A tryptophan, the only one in its chain, sat on a helix beside the leucines and isoleucines that made up much of the binding site. It belonged to the target, a winged helix-turn-helix protein from an uncultured archaeon.

The target sequence: MVLDKRRDKLEIIKSILSICKNDDATKTRIVYRANLNFKTAGIYLDWLINKGLIAKDENHFKLTTKGIELLSNLQDISPLFSEVF

The starting binder, a nanobody: EVQLVESGGGVVQPGGSLRLSCAASGFTVGDANMSWVRQAPGKGPEWVSWIFARVDVTFYADSVKGRFTISRDNSKNTLYLQMNSLRPEDTALYYCATDSGSRGRTFSSSQGTLVTVSS

This is the structural model for those sequences.
Amino acid sequence: MVLDKRRDKLEIIKSILSICKNDDATKTRIVYRANLNFKTAGIYLDWLINKGLIAKDENHFKLTTKGIELLSNLQDISPLFSEVF
Amino acid sequence: EVQLVESGGGVVQPGGSLRLSCAASGFTVGDANMSWVRQAPGKGPEWVSWIFARVDVTFYADSVKGRFTISRDNSKNTLYLQMNSLRPEDTALYYCATDSGSRGRTFSSSQGTLVTVSS
């Protein structure tokens, strides 16, 4: 299974942001809820933090205002692109 | 009425640069999800990049990451694609696409501008 495909990447980001919106979002919970491994989850979490989309508070990850806006956009994103490998 | 008019295509040598422009009317580019799509001869469409409404988050296809930059200028209501380090495989019809701020309810695209990367 290729988790780095473009469409898969956007779905992974959407899933992580959704988990962080309404849940007690530890790394372990994100790993299991988003069907990732710890290494892959770490890469996405670091990227999301660096973009200001989530913030880490102790062992929990929370959406920023920017993260809430991106999640809304990703939930509404149309098939502007269709990609076939 | 939503309209998108692109420009900036042409013939360029490998390693060269081009900047594509996509002028929008009928909506505000800053409030819309915007993207660049390319279609190489004999192939299906490939998304190249996009930028999300009201946030400065951008995404790129792996094939162009580090070489291409999407941006927008709200004062000119225009979307840009800066293409650096161009390769022959970047040869394609390039067009812009948008949901016009309609949260995925509508989809509009431009007609396209040809980029040819050749010696």

All structures and binding effects described here were inferred by computation, and none was measured. Residues are numbered sequentially along each chain, without an antibody numbering scheme.

That tryptophan was target W47, which joined L10 and I13 in contacting binder F59. Binder W50, F52 and the nanobody's own W47 covered more of the hydrophobic surface, while binder R54, D62 and R103 formed salt bridges with target E69, K9 and D76, respectively. This nanobody was the first working design, and each round mutated whichever design was best at the time.

Round 1 introduced W50R+V55L+F59W. Binder W50 had rested against target L10, I77 and F81, V55 against E69, and F59 against L10, I13 and W47. Following these mutations, the complex was predicted to be far less stable. No reliable pose emerged, so new contacts could not be read. Placing a charged arginine among hydrophobic residues was a plausible cause, but the mutations were not separated.

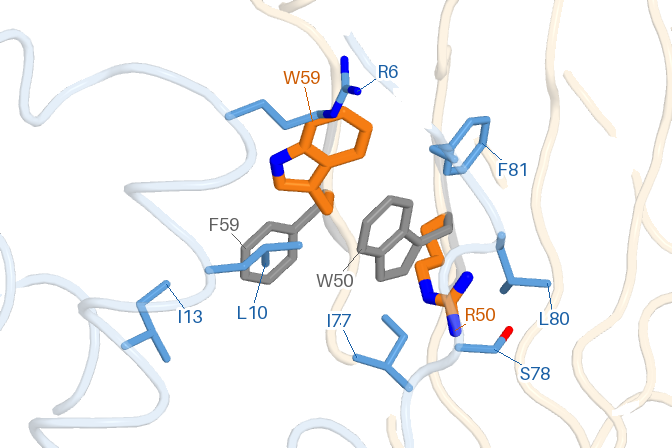
F59W and W50R are laid onto the earlier design's pose near target L10, I13, I77 and F81, with old side chains gray, new ones orange and target residues blue. Each close-up shows one of several predicted models, with close polar atoms joined by dashes; some don't hold up in repeat predictions, and the text doesn't count them.

Round 2 tried V57L, at a binder valine that touched target L53. With leucine introduced, modelled binding weakened. The longer side chain reached target W47, K51, L53 and L70, but binder W47 lost contact with target F81. The extra bulk may have nudged the nanobody out of its fit elsewhere, so more local contact need not mean a better interface.

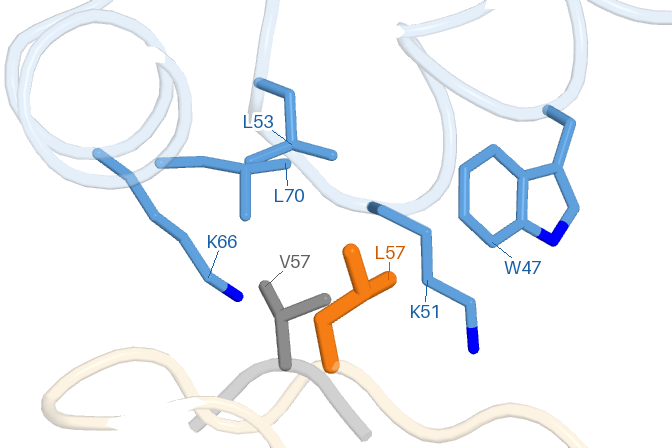
Binder V57L is shown with target W47, K51, L53 and L70.

Round 3 made F59M, replacing the binder ring that lay against target L10, I13 and W47. The change helped predicted binding and entered the working design. Methionine touched the same residues, and binder W47 gained a backbone hydrogen bond to target R6. A flexible hydrophobic chain probably followed this surface more comfortably than a rigid ring.

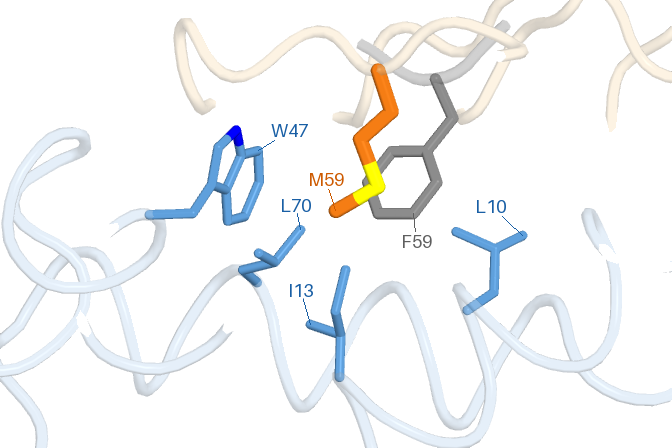
Binder F59M is shown with target L10, I13, W47 and L70.

Round 4 tested R54Y, where the binder's arginine lay against target E69 and formed a salt bridge with it. The variant behaved in the model as a severely compromised binder. Tyrosine found no lasting partner, and nearby contacts with target N73 rearranged. The likely cost was the charge pair, which a neutral ring could not supply.

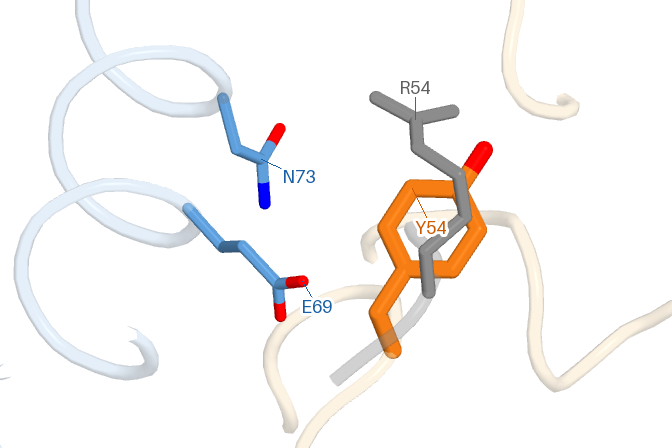
Binder R54Y is shown with target E69 and N73.

Round 5 introduced G30Y at a binder glycine with no consistent target contact. Following the mutation, the computed complex was less stable. Tyrosine did not engage the target either, while binder W47 lost its hydrogen bond to target R6 and binder F52 left target N73. Direct contacts did not explain this, though glycine may have allowed a loop shape that tyrosine disfavored.

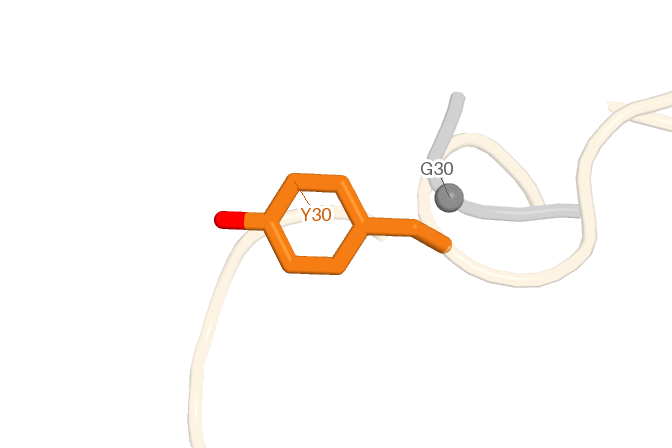
Binder G30Y is shown with no target residue close enough to draw.

Round 6 made R103N, at the binder arginine that leaned on target D76 and paired with its charge. Once asparagine was introduced, binding was predicted to weaken. The new side chain only grazed D76, and binder N33 and F52 lost their packing against target N73. Short and neutral, asparagine was probably a poor substitute beside an aspartate.

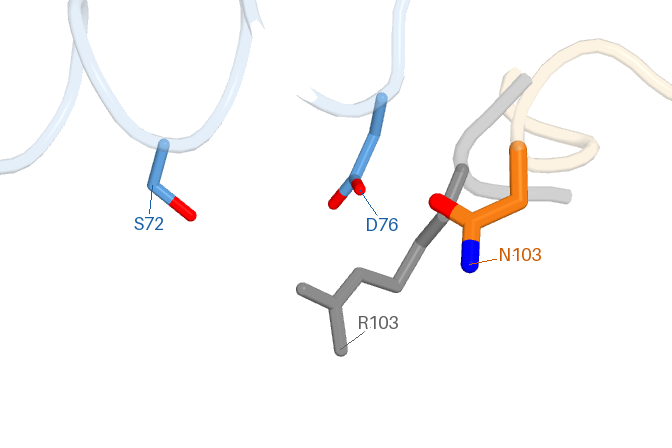
Binder R103N is shown with target S72 and D76.

Round 7 combined V55M+S102G+R105G. In the working design, binder V55 touched target K66 and E69, whereas S102 and R105 had no regular partners. Together the changes helped predicted binding, and all were carried forward. M55 kept the valine's contacts and added target L70, while G105 brushed target L80. Binder W47 moved from target R6 to D8 and K9, hydrogen bonding with D8. Methionine's reach or the glycines' flexibility could have contributed, and this round alone could not distinguish them.

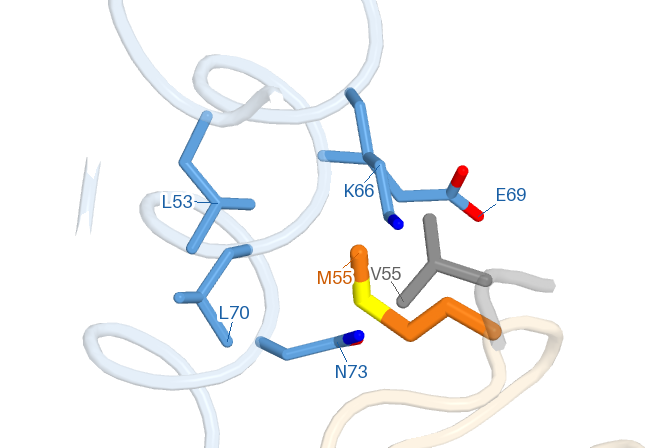
Binder V55M is shown with target K66, E69 and L70.

Round 8 tried S100A, at a binder serine without a persistent target contact. The variant behaved computationally as about equivalent to the working design and was not adopted. Alanine likewise found no partner, and binder F107 lost its contact with target V84. The serine hydroxyl seemed to matter little.

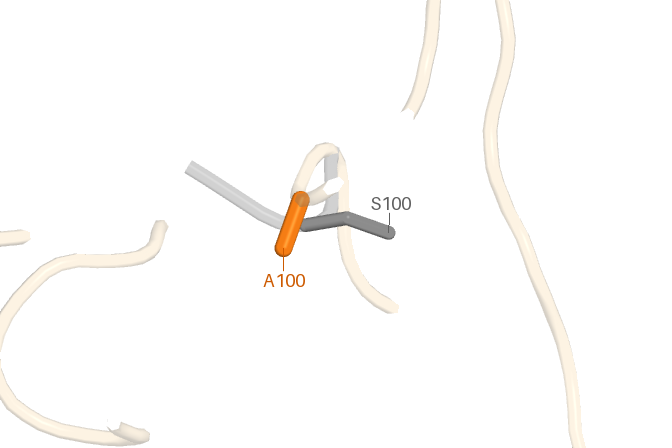
Binder S100A is shown with no target residue near enough to appear.

Round 9 introduced N33K+M59F+F107S. Binder N33 had touched target N73 and I77, M59 had met L10, I13 and W47, and F107 had covered L80 and V84. Following these mutations, the modelled complex was far less stable, and the nanobody could not be placed with confidence. M59F undid an earlier gain, N33K added length and charge, and F107S removed a hydrophobic ring, so any of them might have contributed.

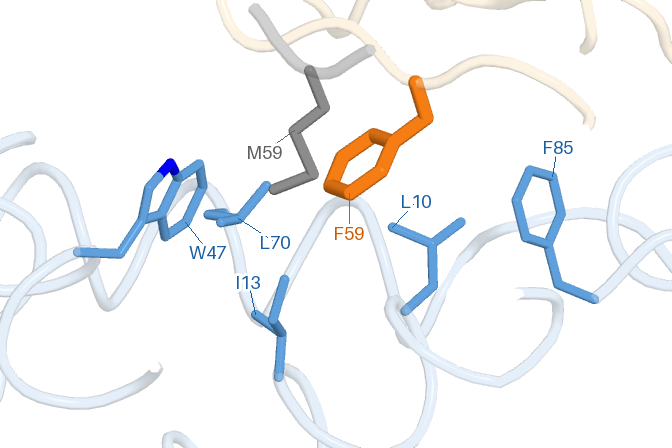
Binder M59F is shown with target L10, I13 and W47.

Round 10 tested M55V+M59F+G102S. Binder M55 lay along target K66, E69 and L70, M59 met L10, I13 and W47, and G102 had no settled contact. With this set introduced, predicted binding weakened greatly. V55 fell short of target L70, F59 kept the methionine's partners, and the pose shifted, moving binder N33 from target N73 and I77 to F81. Only R105G now distinguished the variant from the start, which suggested that it could not sustain the gains alone.

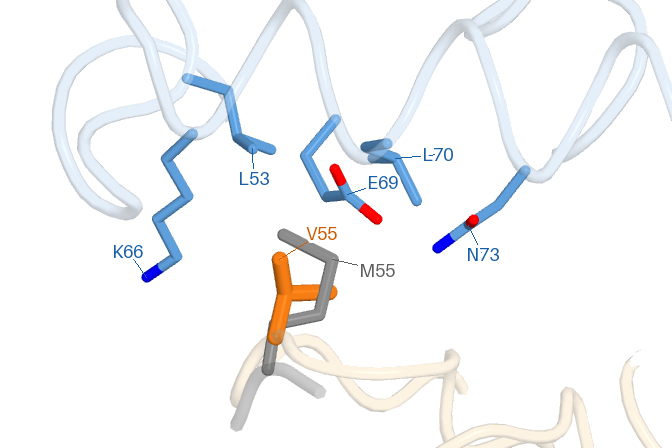
Binder M55V is shown with target K66, E69, L70 and N73.

Round 11 made D99F, where the binder's aspartate only skimmed target D76, I77 and L80. The change helped computed binding and joined the working design. Phenylalanine settled against target I77, L80, V84 and F85, while binder F52 gained target I77 and binder F107 gave up target L80. The ring probably filled a hydrophobic patch that a carboxylate suited poorly, and removing a negative charge near target D76 may also have helped.

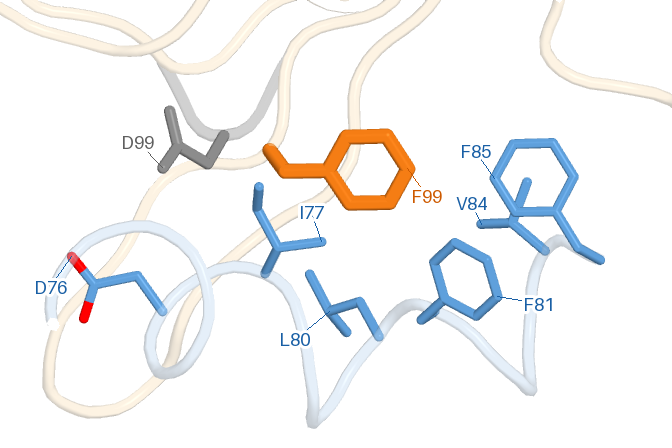
Binder D99F is shown with target D76, I77, L80, V84 and F85.

Round 12 tried F99R, exchanging the binder ring that now contacted target I77, L80, V84 and F85. The variant behaved in the prediction as a compromised binder. Arginine touched only target P79 and made no salt bridge with D76. Since both aspartate and arginine fared worse than phenylalanine, this position appeared to favor hydrophobic packing over either charge.

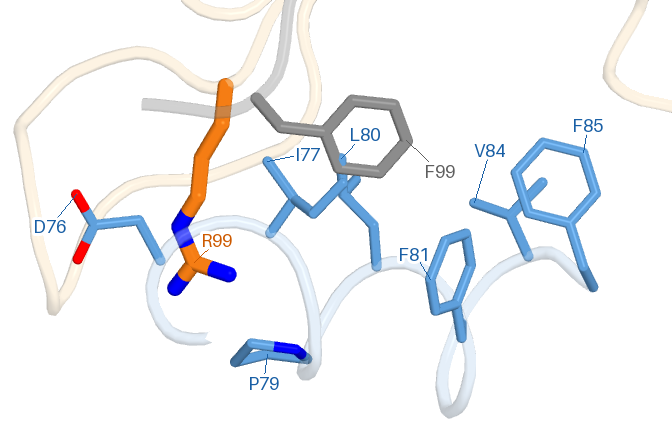
Binder F99R is shown with target I77, P79, L80, V84 and F85.

Round 13 made M55V alone, at the binder methionine spanning target K66, E69 and L70. Following this mutation, the complex was predicted to be less stable. Valine retained only E69, with no contact changes elsewhere. This isolated a contribution from M55 that round 7 had left open, probably its ability to stretch along the target helix to L70.

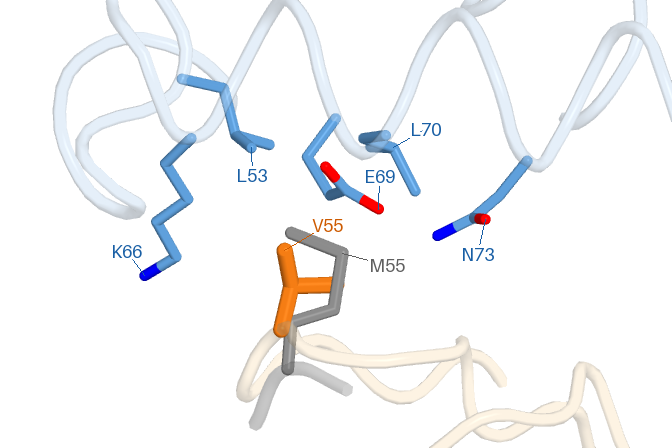
Binder M55V is shown with target L53, K66, E69 and L70.

Round 14 tested M59S, where the binder's methionine met target L10, I13 and W47. With serine introduced, binding was expected to weaken sharply. Serine reached only L10, and binder W47 lost its contacts with target D8 and K9, including the hydrogen bond. Taken with round 3, this suggested that the position needed hydrophobic bulk, which serine lacked, preferably in a more pliable form than phenylalanine.

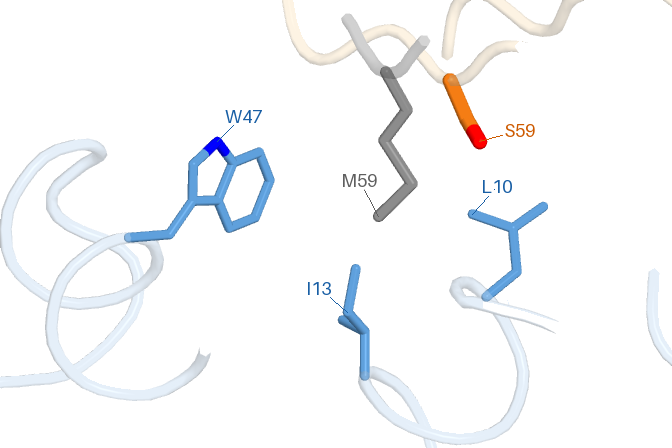
Binder M59S is shown with target L10, I13 and W47.

Round 15 introduced W50Y, at the binder tryptophan resting on target L10, I77 and F81. The change badly hurt predicted binding. Tyrosine kept the same partners, but binder W47 lost target L10 and binder F52 lost target I77. These differences only partly explained so large a drop. The broader tryptophan ring may have filled the space more completely and braced its neighbors.

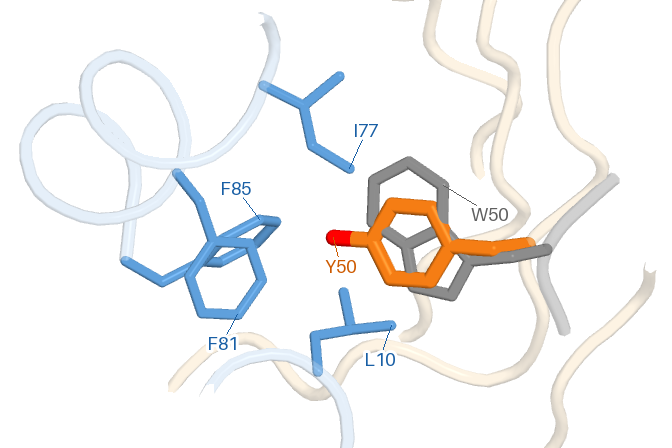
Binder W50Y is shown with target L10, I77, F81 and F85.

Round 16 made F52T, at a binder ring lying across target L70, N73, L74 and I77. The variant behaved in the model as a greatly compromised binder. It yielded no trustworthy pose from which to read contacts. Threonine was probably too small and polar to cover the stretch of helix that phenylalanine had spanned.

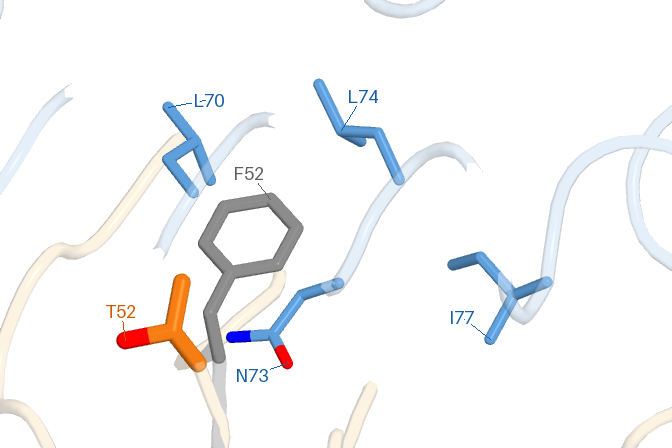
Binder F52T is shown with target L70, N73, L74 and I77.

The best design overall was the one from round 11, carrying V55M+F59M+D99F+S102G+R105G. It was predicted to bind far better than the start, and its interface was modelled with confidence.

The final sequence: EVQLVESGGGVVQPGGSLRLSCAASGFTVGDANMSWVRQAPGKGPEWVSWIFARMDVTMYADSVKGRFTISRDNSKNTLYLQMNSLRPEDTALYYCATFSGGRGGTFSSSQGTLVTVSS

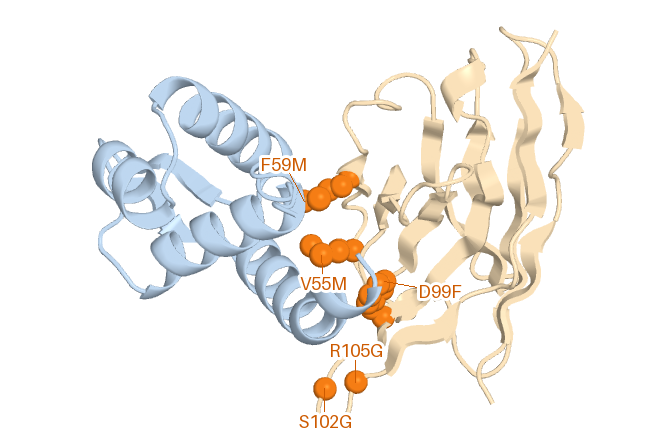
The whole final complex is shown with the target pale blue, the binder pale orange and the side chains that differ from the start as orange spheres.

Against this target, the predictions favored a closely fitted hydrophobic center. On the binder, that meant tryptophan at 50 against target L10, I77 and F81, phenylalanine at 52 across target L70, N73, L74 and I77, and phenylalanine at 99 against target I77, L80, V84 and F85. Flexible methionines were preferred at binder 55, reaching target L70, and at binder 59, beside target L10, I13 and W47.

Around that center, the predictions favored a positive charge at binder 54 facing target E69. Arginine also outperformed asparagine at binder 103, although its salt bridge was absent from the final interface. Binder D62 paired with target K9 and binder W47 hydrogen bonded to target D8, but neither was tested by mutation. The changes to avoid, by these predictions, were shrinking the rings at binder 50 and 52, shortening either methionine, placing a charge at 99, and adding bulk with leucine at 57 or tyrosine at 30.